Designing a nanobody against a Leptospira DUF6968 protein

A site that mixes charged and oily groups poses a double problem: a binder must cover the nonpolar surface while leaving each charge either water or a partner. The site on the DUF6968 domain-containing protein from Leptospira was of this kind, with an acidic loop, a largely hydrophobic stretch of strand and helix, and basic side chains nearby.

Target sequence: MIEKQFKLGTVIAERELFFQSKNKKQKIIVKIGKPKYLQKPDDCWYCPIQITGIGSQKIRAVYGVDSMQSLQLAIKMIIIDLSHFQKTQPGKLTWLGQERKVISKIFLVSNATL

Starting nanobody sequence: QVQLQESGGGLVQAGGSLRLSCAVSGIEVSDAFGYWYRQAPGKQRELVAIIRFGTSIKYADSAKGRFTISRDNTKNTVYLQMDNLKPEDTAVYYCNALYFDSRYWGQGTQVTVSS

Co-folded model of the target and the binder:
Amino acid sequence: MIEKQFKLGTVIAERELFFQSKNKKQKIIVKIGKPKYLQKPDDCWYCPIQITGIGSQKIRAVYGVDSMQSLQLAIKMIIIDLSHFQKTQPGKLTWLGQERKVISKIFLVSNATL
Amino acid sequence: QVQLQESGGGLVQAGGSLRLSCAVSGIEVSDAFGYWYRQAPGKQRELVAIIRFGTSIKYADSAKGRFTISRDNTKNTVYLQMDNLKPEDTAVYYCNALYFDSRYWGQGTQVTVSS
């Protein structure tokens, strides 16, 4: 697989968050692009993502065997990145005006057992 | 820190078999695509096999019917079983993992097939 510059393409989901530190409020925008098919040799899918307001702002591609898995893994990666940022930076991550300490609960409806 | 460590290479006679192992630390192979590449002296590196999630497997034409890629998620290890080896299979074999948006390489293991 060759390294590429990826495009976000059609945005299918978006979330606005804020990071509040001292007297500063920093907007964070999470965007998920429509999964795209990647032909041979890999024959797989990738889901473009972008997180702006922190880090590199670079568009990244999260790979899966089909469009559903690439989307699922993209959401998982966003949770990992935001959780890491929250743990390593002094401040509070907020959504809808409330501090959110457990990032996965922002992106998942419920962690009900099945 | 992600590390990929190949092992199982060596010298084998034509017609013989070898099993290569790629022990992975720092990421879960169950969440990654696994790859084997090889590079013979004076040649470009070429893909040998891909193992994706589940049983989604692809082989290069040169490997079909002779090589089998697999993984053991409990040992966090990717394997390449090589059967009916030929002198033209002589190369350094590299494992590689694509994890989320990142690709990681091992150091390679030498396979030498004598006639």

All structures and binding outcomes here were computed, not measured. Residues are numbered sequentially along each chain, not by an antibody scheme. Each variant was made from the best design so far, called the current lead, and compared with it.

1. The first variant had threonine in place of Ser102, a CDR3 residue with no steady contact with the target. The predicted verdict was neutral for binding. Threonine found no partner either, and the loss of packing between binder Arg103 and target Met1 had no evident cost. The starting design remained the current lead.

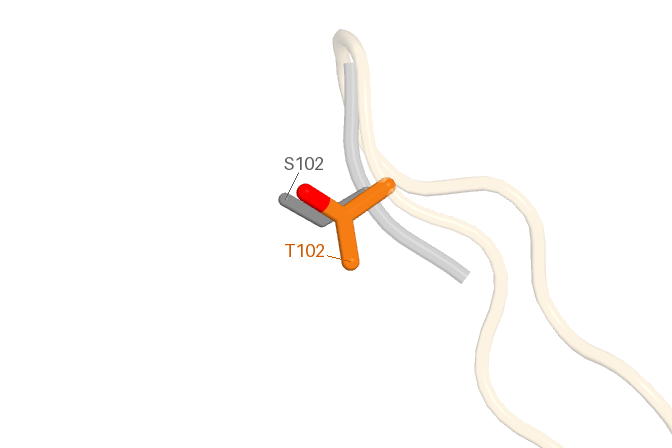
Threonine in place of Ser102, with the old side chain gray and the new one orange; target residues, blue in the close-ups, are too distant to appear here. In every panel, a dashed line is a polar contact in that particular model; the text follows the consensus of the predictions, so the two can differ.

2. This variant had glycine in place of Ser30 in CDR1, with lysine in place of Arg52 and glutamate in place of Gly54 in CDR2. Only Arg52 had engaged the target, hydrogen bonding to the backbone of Asp42 and Asp43, and packing and forming a salt bridge with Asp43. For these replacements, predicted binding was higher. Lys52 kept only the backbone hydrogen bonds, and the other two made no lasting contact, so the contacts did not explain the gain. All three were carried forward.

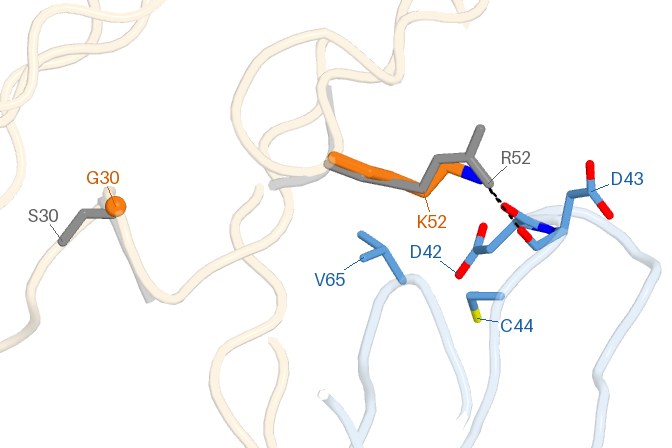
Lysine in place of Arg52 and glycine in place of Ser30, with target Asp42, Asp43, Cys44 and Val65.

3. Asparagine was put in place of Asp101, a CDR3 residue that lay against target Arg60 and Met77 and formed a salt bridge with the arginine. Relative to the current lead, this made a poorer predicted binder. Asparagine preserved the packing but lost the salt bridge. Because the two side chains are nearly the same size, the missing charge was the likely cause. The variant was discarded.

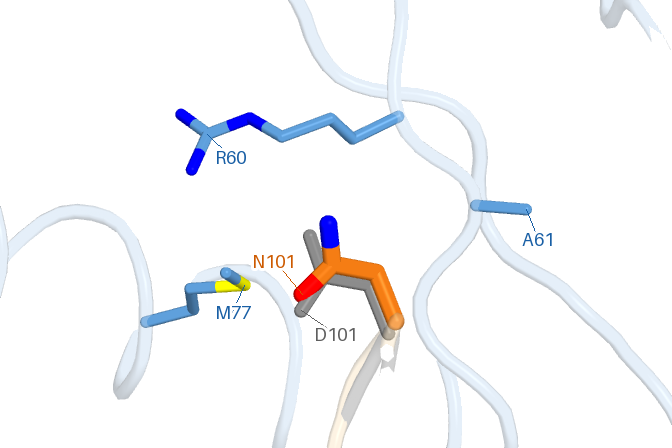
Asparagine in place of Asp101, with target Arg60, Ala61 and Met77.

4. Consider next arginine in place of Tyr35, a CDR1 residue that touched and hydrogen bonded to target Asp42. It left predicted binding about the same. Arg35 formed a salt bridge with Asp42, and binder Phe33 and Ile50 gained contact with that aspartate, but binder Arg103 lost its own bridge to it. One ion pair may simply have substituted for another. The current lead stood.

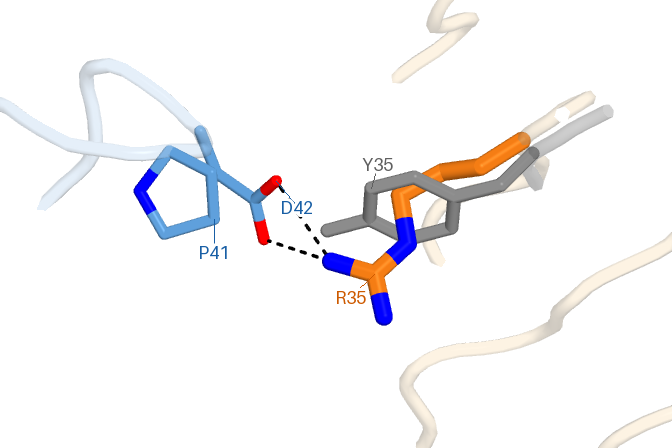
Arginine in place of Tyr35, with target Pro41 and Asp42.

5. Glutamate was put in place of Asp101, which paired with target Arg60 and touched Met77. According to the model, this likely diminished binding. Glutamate kept the salt bridge but lost the Met77 contact, and it was not retained. Taken with the asparagine result, this suggested that the position needed both a negative charge and the short reach of aspartate.

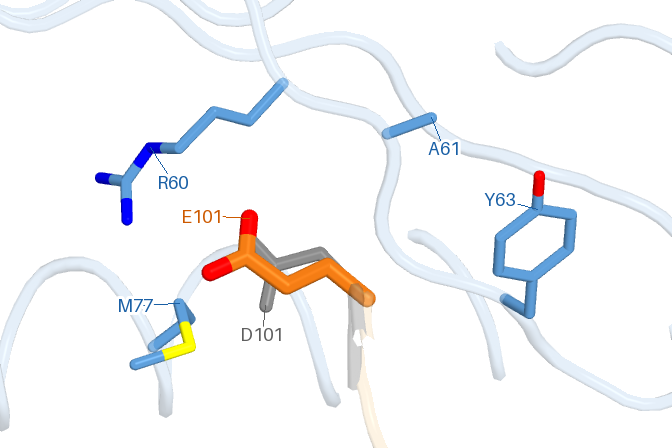
Glutamate in place of Asp101, with target Arg60, Ala61, Tyr63 and Met77.

6. The next change was leucine in place of Ile57, a CDR2 residue without a regular partner on the target. The computed verdict was neutral for binding. Leucine also stayed out of contact, which probably explained why the altered branching mattered little. Isoleucine was kept.

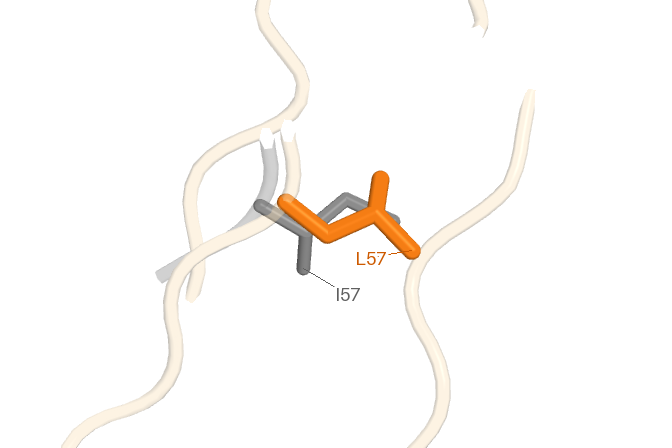
Leucine in place of Ile57, with no target residue near enough to be drawn.

7. This variant combined isoleucine in place of Lys52, arginine in place of Lys58 in CDR2, and phenylalanine in place of Arg103 in CDR3. On the target's acidic loop, Lys52 had bonded to the backbone of Asp42 and Asp43, Lys58 had grazed Pro41, and Arg103 had paired with Asp42. For this combination, predicted binding was far lower. No reliable complex emerged, so new contacts could not be assigned. Removing two positive groups beside an acidic loop was a plausible cause, but no single replacement could be blamed. None was retained.

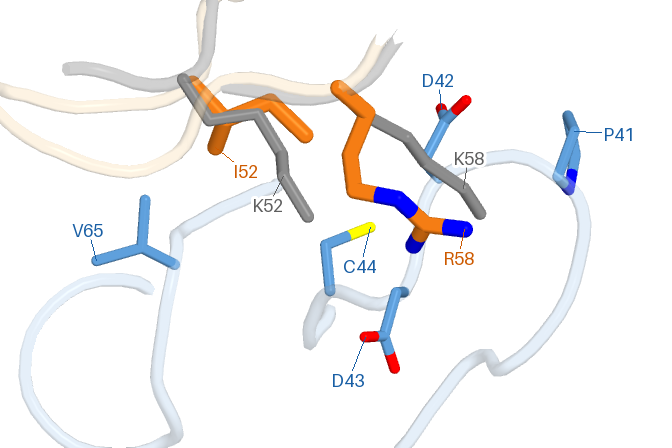
Arginine in place of Lys58 and isoleucine in place of Lys52, laid onto the earlier design's pose, with target Pro41, Asp42 and Asp43.

8. Three aromatic residues changed together, with methionine in place of Phe33 in CDR1, glycine in place of Tyr35, and leucine in place of Phe53 in CDR2. Phe33 had covered target Cys44, Gly64 and Val65, Tyr35 had bonded to target Asp42, and Phe53 had rested on target Val65, Gln69 and Leu73. Relative to the current lead, the variant was an equivalent binder in the prediction. Met33 kept the ring's contacts and added target Tyr63, Leu53 reached only Val65, and Gly35 had no partner. New contacts from binder Tyr37, Ile50 and Lys52 to the acidic loop may have offset the losses. The current lead was unchanged.

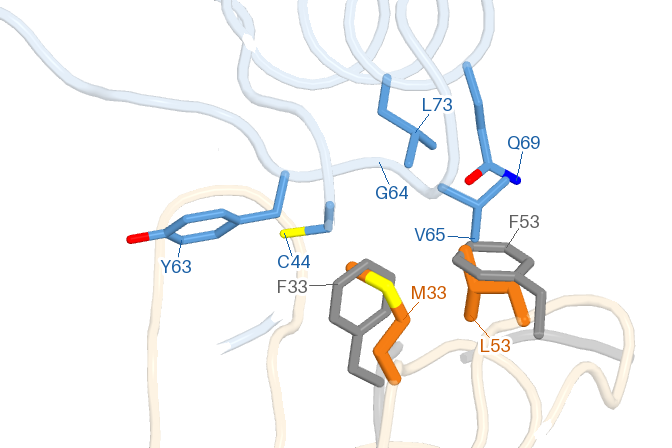
Methionine in place of Phe33 and leucine in place of Phe53, with target Cys44, Tyr63, Gly64, Val65, Gln69 and Leu73.

9. Now take asparagine in place of Leu98, a CDR3 residue that lay against target Tyr63. It hurt predicted binding severely, and the model could not place the nanobody with confidence. Asparagine resembles leucine in shape but is costly to remove from water, so the tyrosine ring probably required a nonpolar neighbour here. Leucine stayed.

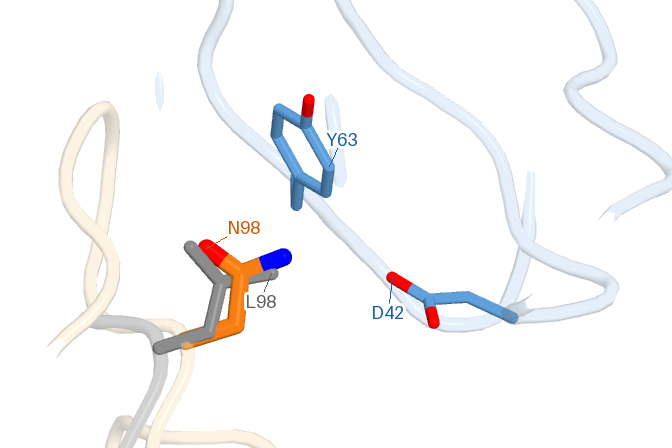
Asparagine in place of Leu98, with target Asp42 and Tyr63.

10. This variant had arginine in place of Tyr35, asparagine in place of Lys52, and tryptophan in place of Phe100. Tyr35 and Lys52 had hydrogen bonded to the acidic loop. Phe100, in CDR3, had sat among target Val62, Leu73, Lys76, Met77 and Ile80, its backbone bonded to that of target Tyr63. By the model's account, the set likely diminished binding greatly, and it was dropped. No dependable structure was obtained. Since Arg35 alone had been neutral, suspicion fell on an indole too large for the pocket or an asparagine too short and uncharged for the loop, though neither was tested separately.

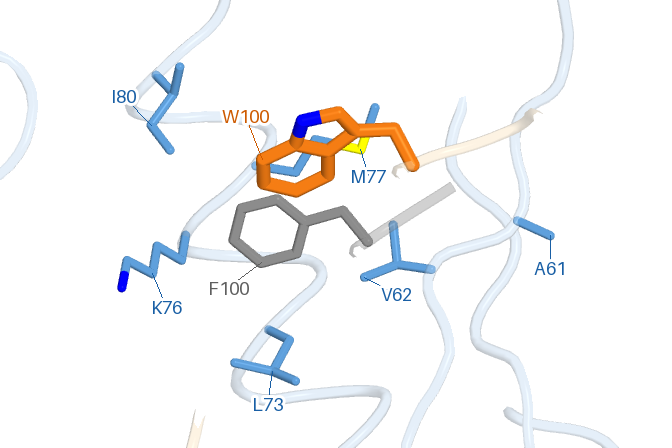
Tryptophan in place of Phe100, with target Val62, Leu73, Lys76, Met77 and Ile80.

11. The changes here were serine in place of Glu28 in CDR1, with leucine in place of Phe53 and glycine in place of Thr55 in CDR2. Only Phe53 had consistently touched the target, at Val65, Gln69 and Leu73. The predicted verdict was neutral for binding. Leu53 kept just Val65, while binder Phe33, Lys52 and Glu54 gained contacts with target Tyr63, Asp43 and Val65, respectively. Gains and losses may have cancelled, and the variant was set aside.

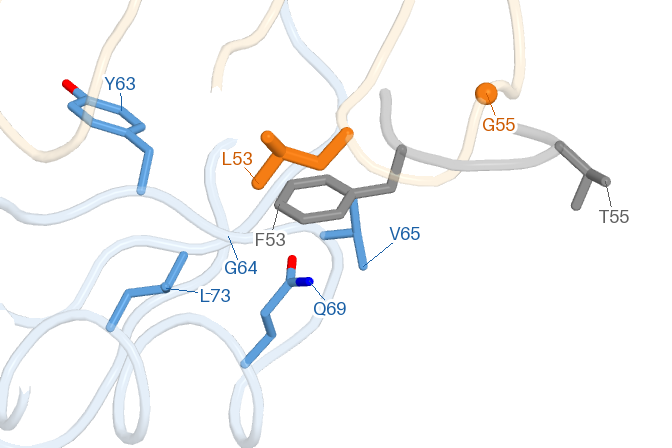
Leucine in place of Phe53 and glycine in place of Thr55, with target Tyr63, Val65, Gln69 and Leu73.

12. Leucine in place of Phe53 was then tried alone, removing the ring that met target Val65, Gln69 and Leu73. For this replacement, predicted binding was higher. Leu53 touched Gln69, and binder Glu54 gained a hydrogen bond to the same glutamine, although binder Asp101 lost contact with target Met77. The smaller side chain may have let its neighbour approach. That bond had not appeared in variants 8 and 11, where the accompanying replacements perhaps masked the benefit. This variant became the current lead.

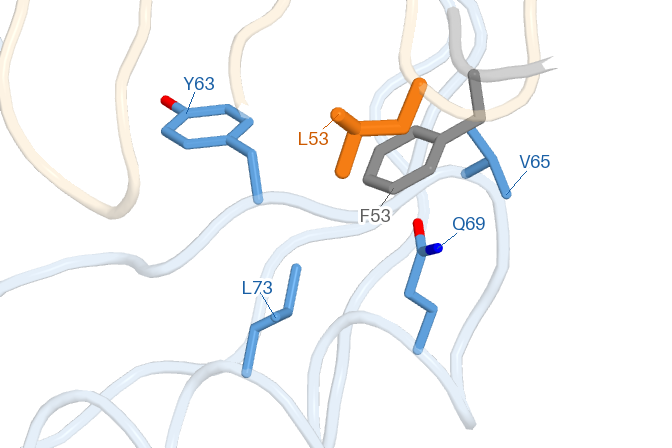
Leucine in place of Phe53, with target Tyr63, Val65, Gln69 and Leu73.

13. Methionine in place of Ile50 was paired with phenylalanine in place of Leu53, both in CDR2. The old residues had touched target Asp42 and Gln69, respectively. Relative to the current lead, the pair made a poorer predicted binder. Met50 only brushed Asp42, and Phe53 still met Gln69. Binder Glu54 and Lys58 lost hydrogen bonds to target Gln69 and Pro41, which apparently outweighed gains that included a salt bridge from binder Asp31 to target Lys76. This fitted a preference for leucine at position 53, but methionine could have contributed. Neither replacement was kept.

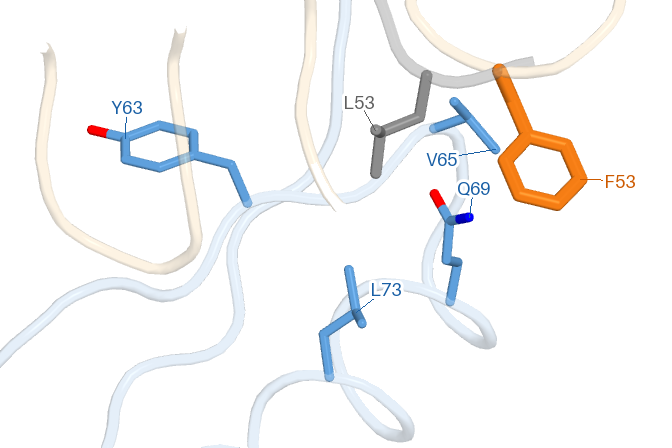
Phenylalanine in place of Leu53, with target Tyr63, Val65, Gln69 and Leu73.

14. Consider arginine in place of Lys58, together with lysine in place of both Asp101 and Arg103. Lys58 had hydrogen bonded to the backbone of target Pro41, while Asp101 and Arg103 had formed salt bridges with target Arg60 and Asp42. The combination hurt predicted binding badly and gave no trustworthy pose. Repulsion between Lys101 and target Arg60 would fit the earlier results at that position, although its share could not be isolated. The current lead stood.

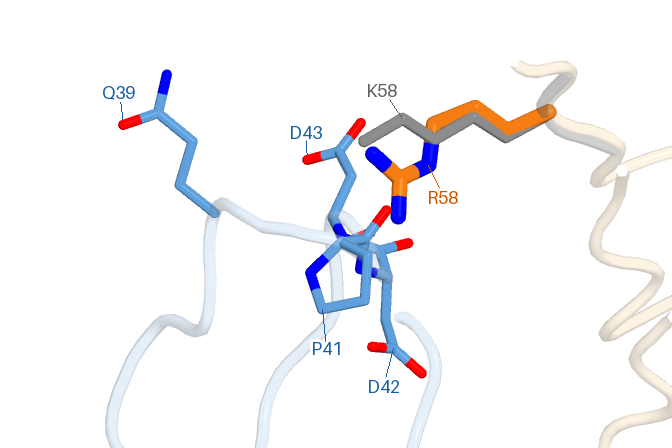
Arginine in place of Lys58, laid onto the earlier design's pose, with target Gln39, Pro41, Asp42 and Asp43.

15. This variant had arginine in place of Ser56, a CDR2 residue with no steady partner, and tyrosine in place of Arg103, which paired with target Asp42. The model indicated that the two likely enhanced binding. Arg56 hydrogen bonded to the backbone of target Asp43, whereas Tyr103 made no lasting contact. Binder Glu28 and Asp31 gained salt bridges to target Lys76, and Asp31 also met target Leu73. Meanwhile binder Tyr35 and Leu53 let go of target Asp42 and Gln69, respectively. Such scattered changes suggested that the nanobody had settled differently, with neither replacement clearly responsible. Both were carried forward.

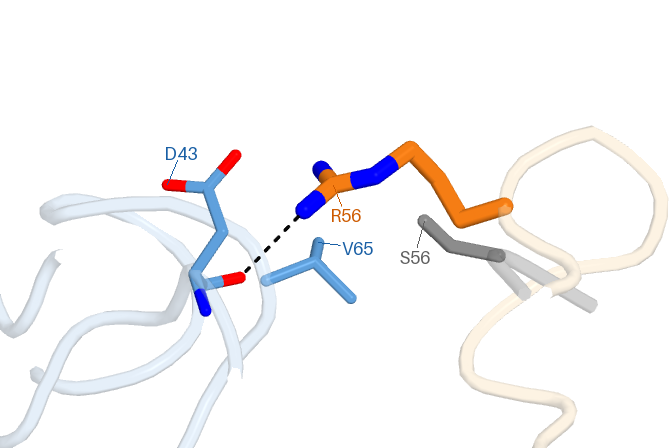
Arginine in place of Ser56, with target Asp43 and Val65.

16. Tyrosine was put in place of Lys58, which by now formed a salt bridge with target Asp42. The computed verdict was destabilizing for binding. Tyrosine found no steady partner, and binder Lys52 also lost its salt bridge to Asp42. The loop probably needed positive charge here, and lysine was retained.

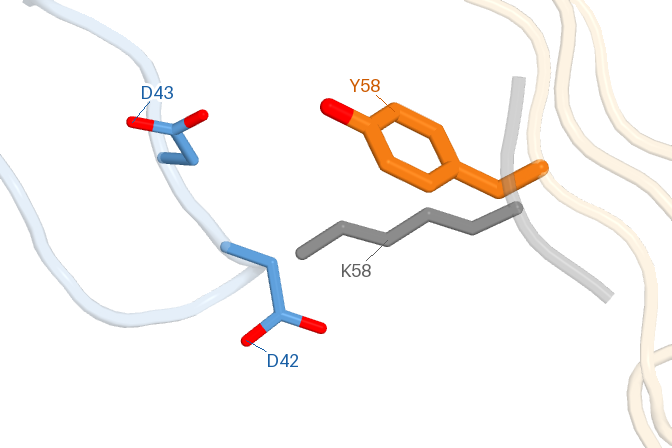
Tyrosine in place of Lys58, with target Asp42 and Asp43.

The best design overall was variant 15, which had a confidently modelled interface and was predicted to bind far better than the start. It differed from the start in carrying Gly30, Lys52, Leu53, Glu54, Arg56 and Tyr103.

Final sequence: QVQLQESGGGLVQAGGSLRLSCAVSGIEVGDAFGYWYRQAPGKQRELVAIIKLETRIKYADSAKGRFTISRDNTKNTVYLQMDNLKPEDTAVYYCNALYFDSYYWGQGTQVTVSS

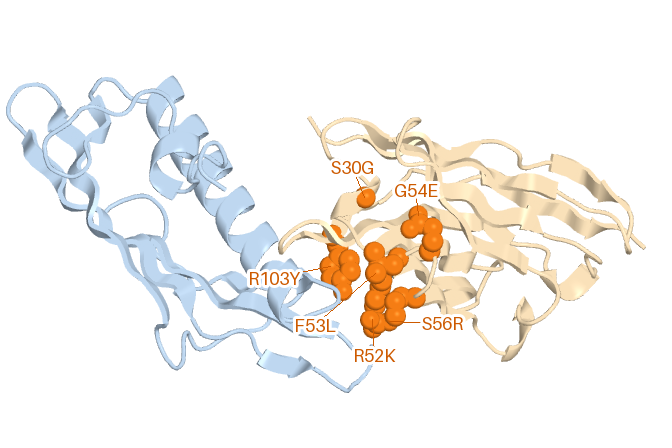
The whole final complex, with the target pale blue, the binder pale orange and the side chains that differ from the start as orange spheres.

For this target, the predictions favored a hydrophobic centre flanked by complementary charges. In the centre, binder Phe100 sat between target Val62 and the helix bearing Leu73, Met77 and Ile80, with a backbone hydrogen bond to target Tyr63. Binder Leu98 covered that tyrosine, and binder Phe33 lay across target Cys44 and Tyr63 to Val65. At binder position 53, beside target Val65, leucine was preferred to phenylalanine.

Around this centre, the predictions favored a short acidic side chain at binder position 101, facing target Arg60. The best design also set Glu28 and Asp31 against target Lys76, and Lys52, Arg56 and Lys58 against the target's Asp42 and Asp43 loop, where backbone hydrogen bonds accompanied the salt bridges. Binder positions 35, 57 and 102 tolerated the replacements tried, and the salt bridge from position 103 was dispensable when Arg56 came with its loss. The changes to avoid were a polar residue at 98, a neutral or longer one at 101, and an uncharged aromatic at 58. On weaker evidence, drawn only from combined replacements, the predictions also disfavored tryptophan at 100, a positive charge at 101 and loss of the charge at 52.